The target was a 4Fe-4S domain-containing protein. The binding site lay along the helix running from its Ala128 to Lys143, flanked by a strand around Leu154 and by loops around Pro29 and the cysteines Cys100 and Cys103. The binder was a 65-residue minibinder with two helices.

Target sequence: MPLMTSSQAETEAVLTAAKLIMAAITTAPKGRGVSEVNSVLLLAEEIERLAKAMEEHDSHKATPVGIFKRDAQNIRNAEAVLLIGIKGTMPKKPETPLNCGACGYPSCSELIKAQKKRGEDFVGPLCAFQIMDLGIALGVAAKMAGVLNIDNRLMYSAGAAAMNLGFFTADLMIALPLSVSAKNIFFDRS

Starting binder: GFFFYSFLSDKYEKYFFEFNEKIIYSSNLIEYSEEQKKKVKKFIKIAYKALQNYFENGSREFDFG

Predicted starting complex, target first:
């Protein structure tokens, strides 16, 4: 076929954009030149597993509020989902500690000694600079999707639910669902 | 839910701070003093400036000294 329809181009564009975003996460600014940020791309079968986990996760919170169930409906409409996460329970370069105190501990040694524990959503305590590396990577990812006019939303609920699914190992992760449609399906608030 | 809206949103910096503060304060289960909170905001600002410098100049630096 010599012709490519706009529908075919839209489907291919979402997957191509996802891969470009994953590459951009690698080149994003990173503290001390070292990054623990990783990502995976979920497609139809993994997306449905994630949506079901999001519905289940809400029932396990101490104070369920229904946000995870609402967001699960949005996830099912995504054409692809990036999971972007970090292993953040250890400071970078512990042999040359920053001792910045932003994690709330008086030194990196005290953060390292702190017992690591899964909370309702994520593992902690976390090094604040590892968290900021993830924040920068999420900003790069969202900016690139926006420049490409790919419908997207950084989604905490999907990231928290995904922690139980084994797609990759992380202490903290956030999802970026992606779609191209005539209506932005991720901001439908009725 | 936590959101970044379109690239035309004037709230992009606000959401960057909200994300980092939410995770920092919720993950460590300790009470932060006002001095510690000011320090956290200072470091988040440095991180945001690194992101801006990346967008504006292609710089891959994120260092506070």
């Amino acid at each position: 076929m010599p012709l490519m329809t706009s529908s075919q181009a839209e489907t291919e564009a979402v997957l191509t954009a996802a891969k470009l975003i994953m590459a951009a996460i690698t080149t994003a600014p990173k503290g001390r030149g070292v990054s623990e940020v990783n990502s995976v791309l979920l497609l139809a079968e993994e997306i449905e597993r994630l949506a079901k986990a999001m519905e289940e996760h809400d029932s396990h919170k101490a104070t369920p509020v229904g946000i995870f169930k609402r967001d699960a409906q949005n996830i099912r409409n995504a054409e692809a989902v990036l999971l972007i996460g970090i292993k953040g329970t250890m400071p970078k370069k512990p042999e040359t500690p920053l001792n910045c105190g932003a994690c709330g501990y008086p030194s990196c040694s005290e953060l390292i000694k702190a017992q690591k524990k899964r909370g309702e959503d994520f593992v902690g305590p976390l090094c604040a600079f590892q968290i900021m590396d993830l924040g920068i990577a999420l900003g790069v990812a969202a900016k690139m999707a926006g420049v490409l006019n790919i419908d997207n939303r950084l989604m905490y609920s999907a990231g928290a639910a995904a922690m139980n699914l084994g797609f990759f190992t992380a202490d903290l992760m956030i999802a970026l669902p992606l779609s191209v449609s005539a209506k932005n399906i991720f901001f439908d608030r009725s | 839910g936590f959101f970044f809206y379109s690239f035309l949103s004037d709230k992009y910096e606000k959401y960057f701070f909200e994300f980092n503060e939410k995770i920092i304060y919720s993950s460590n289960l300790i009470e932060y003093s006002e001095e510690q909170k000011k320090k956290v905001k200072k470091f988040i600002k440095i991180a945001y400036k690194a992101l801006q410098n990346y967008f504006e100049n292609g710089s891959r630096e994120f260092d506070f000294g």

Every structure and binding effect described here was predicted by computation, not measured. Each design was built on and compared with the baseline, the best binder up to that point. Substitutions always refer to the binder.

## Design 1: K39F

K39F was predicted to diminish binding. Lys39, in the binder's second helix, had hydrogen-bonded to the backbone of target Cys100. Phenylalanine lay against Cys100 and Gly101, but its ring cannot donate such a bond, which may explain the decline.

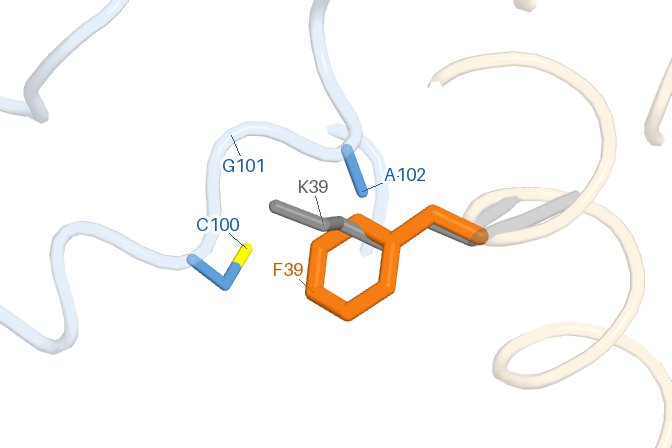
K39F near target Cys100, Gly101 and Ala102, with the old side chain gray, the new one orange and target residues blue. These views use one predicted model apiece and draw its polar contacts as dashes; the description keeps to bonds found in a majority of the models.

## Design 2: A50S

With A50S, predicted affinity was essentially unchanged. Ala50, in the second helix, only grazed target Pro29, and serine only grazed Pro29 and Ile136. Exchanging one small side chain for another apparently mattered little.

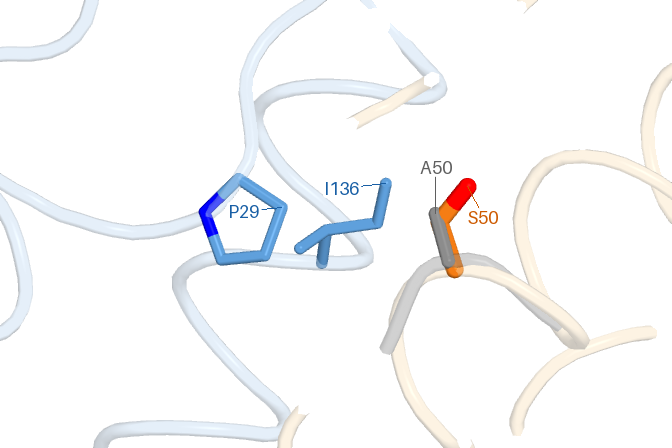
A50S beside target Pro29 and Ile136.

## Design 3: N20M + Y32H

N20M + Y32H matched the baseline in silico. In the first helix, position 20 moved from target Met132 to Ile131 and Gly135, a nonpolar surface suited to methionine. The shorter His32 lost the loop tyrosine's hydrogen bond to the backbone of target Cys103 and most of its packing. The binder also shifted, and gains and losses may have cancelled.

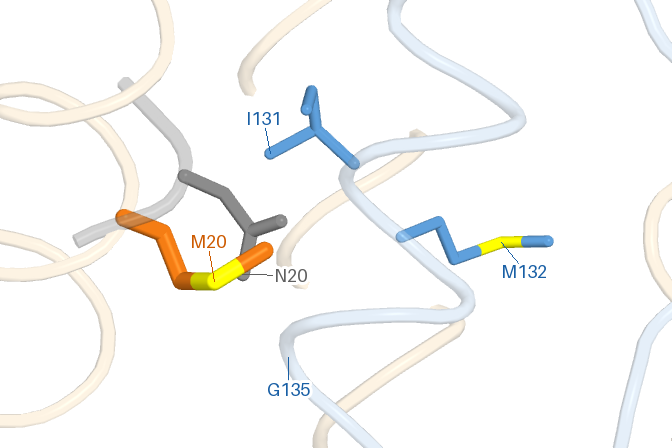
N20M with target Ile131, Met132 and Gly135.

## Design 4: Q36E + F64N

Q36E + F64N left predicted binding about level. Gln36, in the second helix, had merely brushed target Gly104, and glutamate found no lasting partner. In the C-terminal tail, Asn64 kept the phenylalanine's contact with target Phe129 but lost Leu98, suggesting that a ring was not essential there.

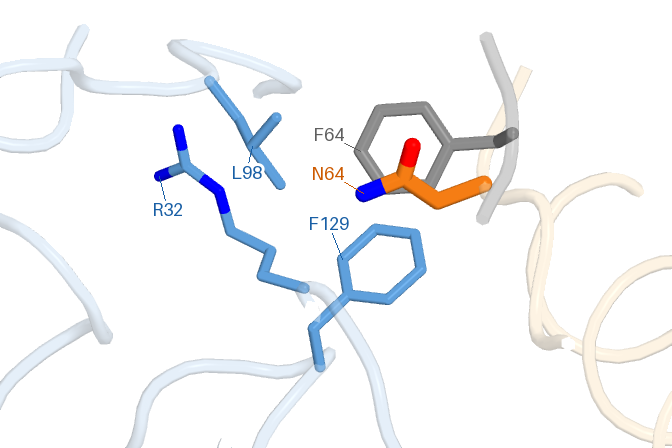
F64N near target Arg32, Leu98 and Phe129.

## Design 5: L8D + I24M

L8D + I24M was predicted to boost binding. Ile24, in the first helix, had rested on target Ala128 and Ile131. The longer, unbranched methionine kept both and reached Leu126 and Cys127 as the binder shifted. Loop position 8 made no stable target contact as either leucine or aspartate. Broader nonpolar packing was a plausible cause, although neither substitution was tested alone. This design became the baseline.

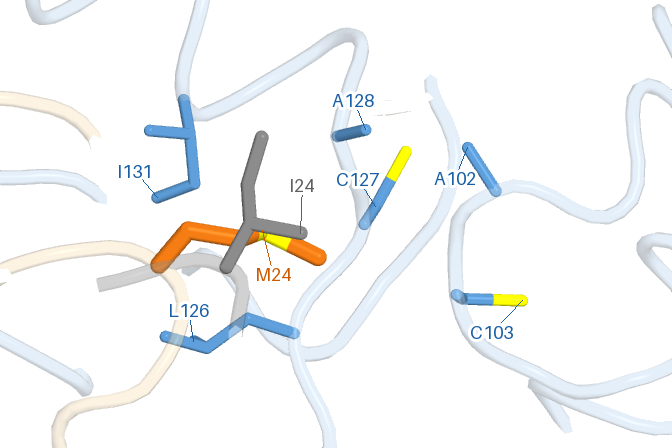
I24M among target Leu126, Cys127, Ala128 and Ile131.

## Design 6: F55M + F64S

Predicted affinity decreased sharply with F55M + F64S. Met55, in the second helix, met target Val140 and Lys143 just as phenylalanine had, while Ser64 lost Leu98 and scarcely reached Phe129. The binder moved, and its Met24 left target Leu126 and Cys127. Because design 4 had tolerated asparagine at position 64, losing that ring was not an obvious explanation on its own.

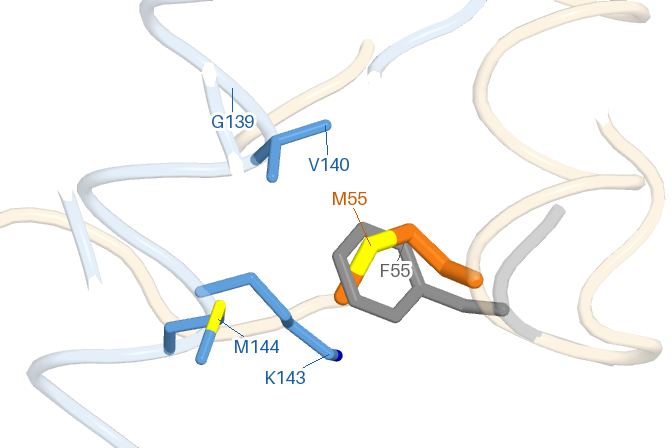
F55M beside target Val140 and Lys143.

## Design 7: K22A + A50I

K22A + A50I was predicted to destabilize the complex severely. Lys22, in the first helix, had lain against target Tyr156, a contact that alanine was too short to keep. Ile50 added Pro29 to the alanine's contact with target Ile136. Either the lost packing or crowding by the branched isoleucine could have been responsible.

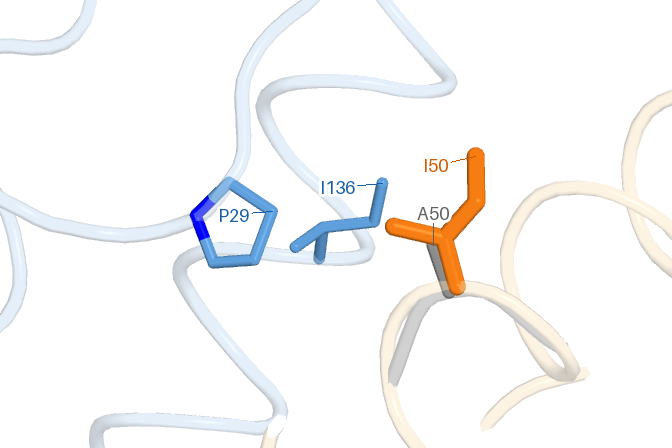
A50I with target Pro29 and Ile136.

## Design 8: M24F + Y54H

M24F + Y54H underperformed in silico by a wide margin. The rigid Phe24 retained target Ala128 and Ile131 but gave up Leu126 and Cys127. In the second helix, His54 kept the tyrosine's contact with target Pro29 but lost Val140. Both positions thus covered less nonpolar surface, and either could have contributed.

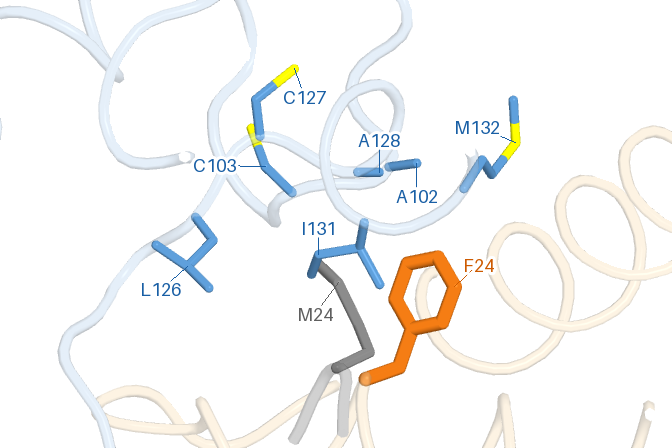
M24F amid target Leu126, Cys127, Ala128 and Ile131.

## Design 9: F2Y + F3M

F2Y + F3M had no clear effect on predicted affinity. In the N-terminal loop, Phe2 and Phe3 had leaned on target Arg153 and Leu154, respectively. Their replacements only skimmed the region around target Phe187, so the original contacts were probably worth little.

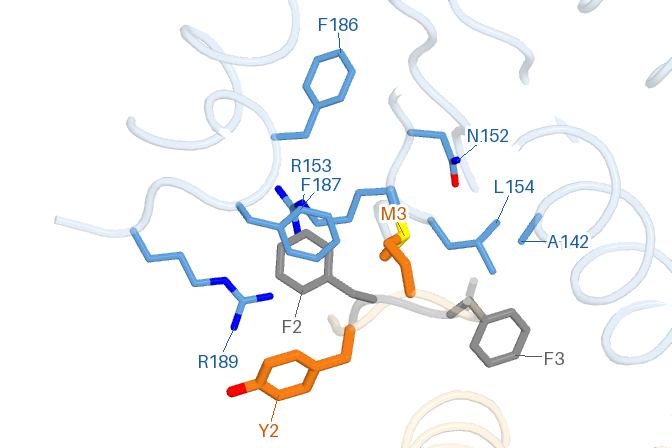
F2Y + F3M near target Arg153, Leu154, Phe187 and Arg189.

## Design 10: K39F

K39F, now made alongside Asp8 and Met24, was predicted to diminish binding. Phenylalanine preserved the lysine's packing against target Ala102 but not its hydrogen bond to the Cys100 backbone. As in design 1, the ring apparently could not compensate for the missing bond.

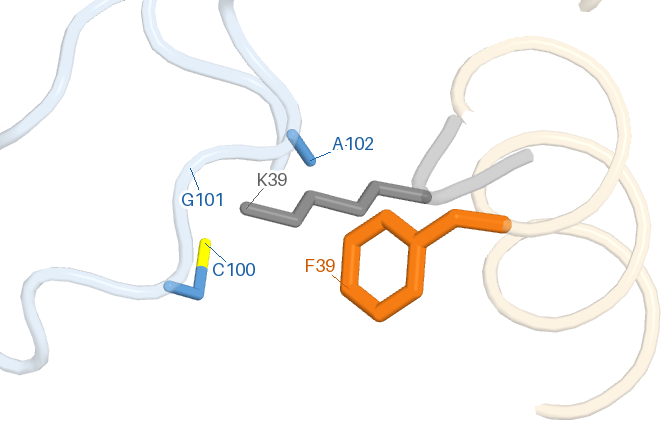
K39F next to target Cys100, Gly101 and Ala102.

## Design 11: F7Y + F16L

Predicted affinity decreased with F7Y + F16L. In the N-terminal loop, Tyr7 settled against target Lys143, which phenylalanine had hardly reached. In the first helix, Leu16 kept target Gly135 and added Ile136. These local gains did not explain the result, but the binder also shifted, losing contacts elsewhere through its Ile23 and Met24.

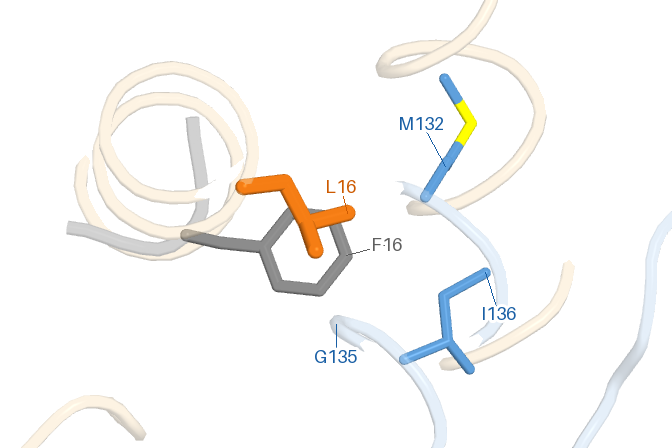
F16L near target Met132, Gly135 and Ile136, with the old binder overlaid on the new pose.

## Design 12: F2M + S26K

F2M + S26K outperformed the baseline in silico. Ser26, in the first helix, had contacted target Phe122 and Tyr156. The long, positively charged lysine instead formed a salt bridge with target Asp121, despite a like charge nearby at Lys61. Met2 only brushed target Arg153 and Leu154, whereas phenylalanine had rested on Arg153.

The salt bridge was a plausible source of the gain, but the substitutions came together and the binder moved. Its Met24 also lost target Leu126 and Cys127, so those contacts were evidently dispensable. This design became the baseline.

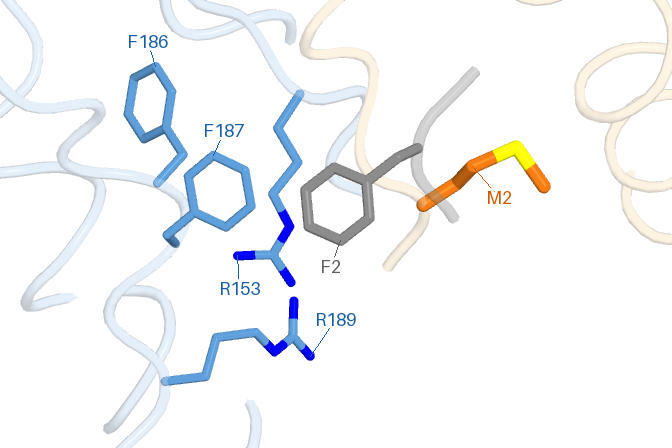
F2M near target Arg153, Phe186, Phe187 and Arg189.

## Design 13: M2F + K39F

M2F + K39F was predicted to diminish binding greatly. The restored Phe2 lost even the methionine's faint target contacts. Phe39 packed against target Cys100, Gly101 and Ala102, which lysine had only grazed in this baseline. Elsewhere, binder Phe7, Tyr15 and Phe19 lost target Ala142, Leu154 and Ile131, respectively. The contacts at the substituted positions did not account for so large a drop.

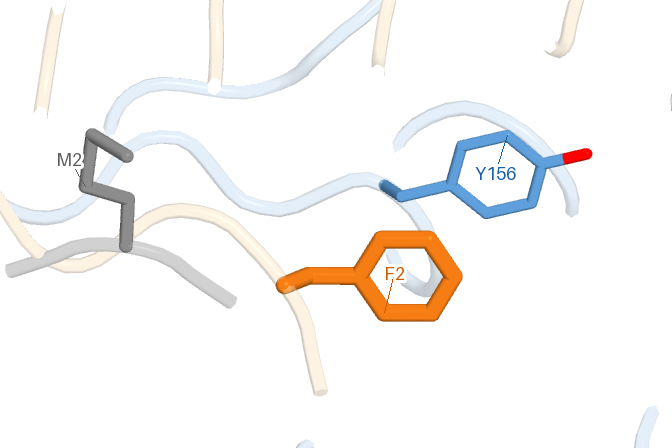
M2F and target Tyr156, with the old binder overlaid on the new pose.

## Design 14: F3A + F62G

Predicted affinity held roughly steady with F3A + F62G. Ala3 kept the phenylalanine's contact with target Arg153 and exchanged Phe186 for Phe187. Gly62, in the tail, surrendered extensive packing against target Pro29, Lys30, Gly31, Phe129 and Ile136. New hydrogen bonds, from the backbone of binder Met2 to that of target Leu154 and from binder Lys39 to the Cys100 backbone, may have offset the loss.

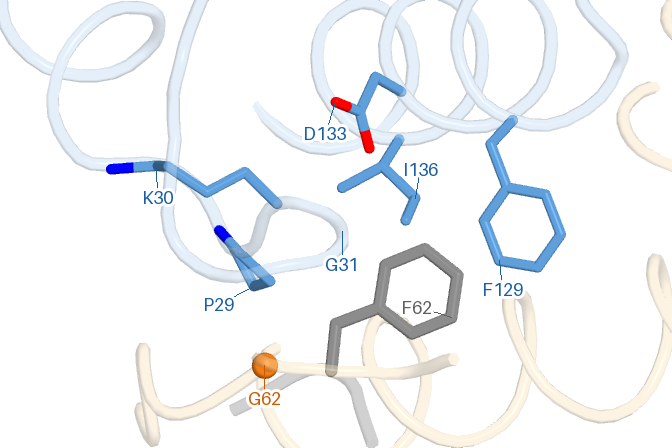
F3A + F62G at position 62, with target Pro29, Lys30, Gly31, Phe129 and Ile136.

## Design 15: K39F

K39F, on the baseline carrying Met2 and Lys26, was predicted to stabilize the complex. Unlike in designs 1 and 10, Lys39 had no hydrogen bond to lose. Phe39 made no lasting target contact, so its benefit was probably indirect. The binder shifted, bringing its Met2 onto target Val65 and Ile67 and its Phe4 onto Tyr156.

Design 13 differed from this one only in having phenylalanine at position 2, which showed that the predictions strongly preferred methionine there alongside Phe39. This design became the baseline.

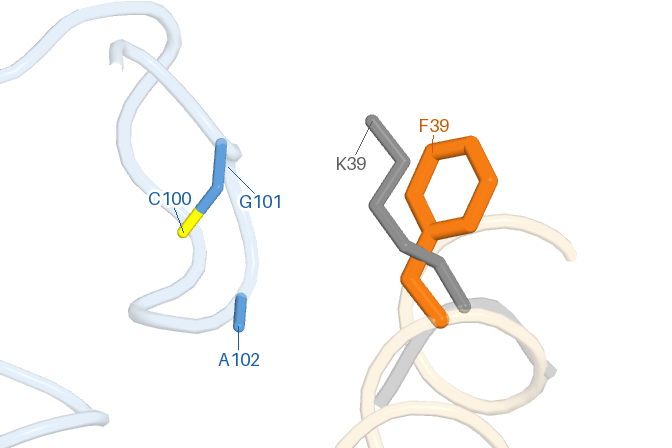
K39F in relation to target Cys100, Gly101 and Ala102.

## What the predictions favor

Design 15 was the best overall. It carried F2M + L8D + I24M + S26K + K39F and far outperformed the starting binder in silico, with a confidently predicted interface.

Final binder: GMFFYSFDSDKYEKYFFEFNEKIMYKSNLIEYSEEQKKFVKKFIKIAYKALQNYFENGSREFDFG

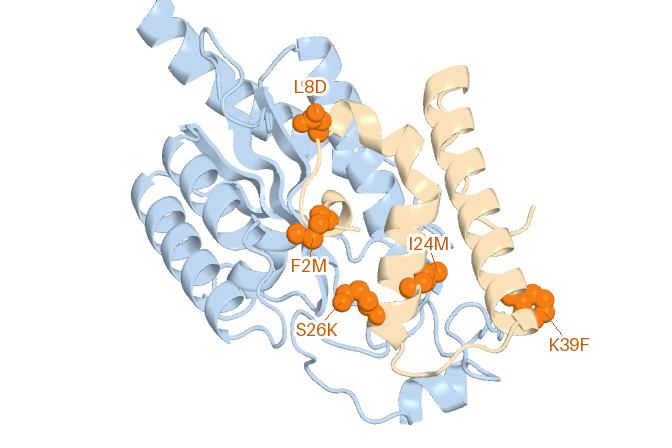
The final complex, with the target pale blue, the binder pale orange and side chains that differ from the start as orange spheres.

The predictions favored a nonpolar core. Binder Phe16, Met24, Phe43, Ile44 and Ala47 covered target Ala128, Phe129, Ile131, Met132 and Ile136, while Tyr54 and Phe55 covered Val140. Flexible methionine featured in improved designs at positions 24 and 2, the latter reaching target Val65 and Ile67.

Polar contacts ringed this core. Binder Lys26 formed a salt bridge with target Asp121, and Asp8, which had no partner when introduced, ended up forming one with Arg153. The backbones of binder Tyr5 and Phe7 bonded to the target around Leu154 to Ser157, while Asn28 and Tyr32 hydrogen-bonded to the backbone of target Cys103.

The predictions argued for avoiding F55M + F64S, K22A + A50I, M24F + Y54H and, less strongly, F7Y + F16L, although individual effects within those pairs remained unresolved. They favored keeping lysine at position 39 in the earlier baselines, where it bonded to target Cys100, and accepted phenylalanine only with both Met2 and Lys26 present. What this target preferred at one position therefore depended on the rest of the binder.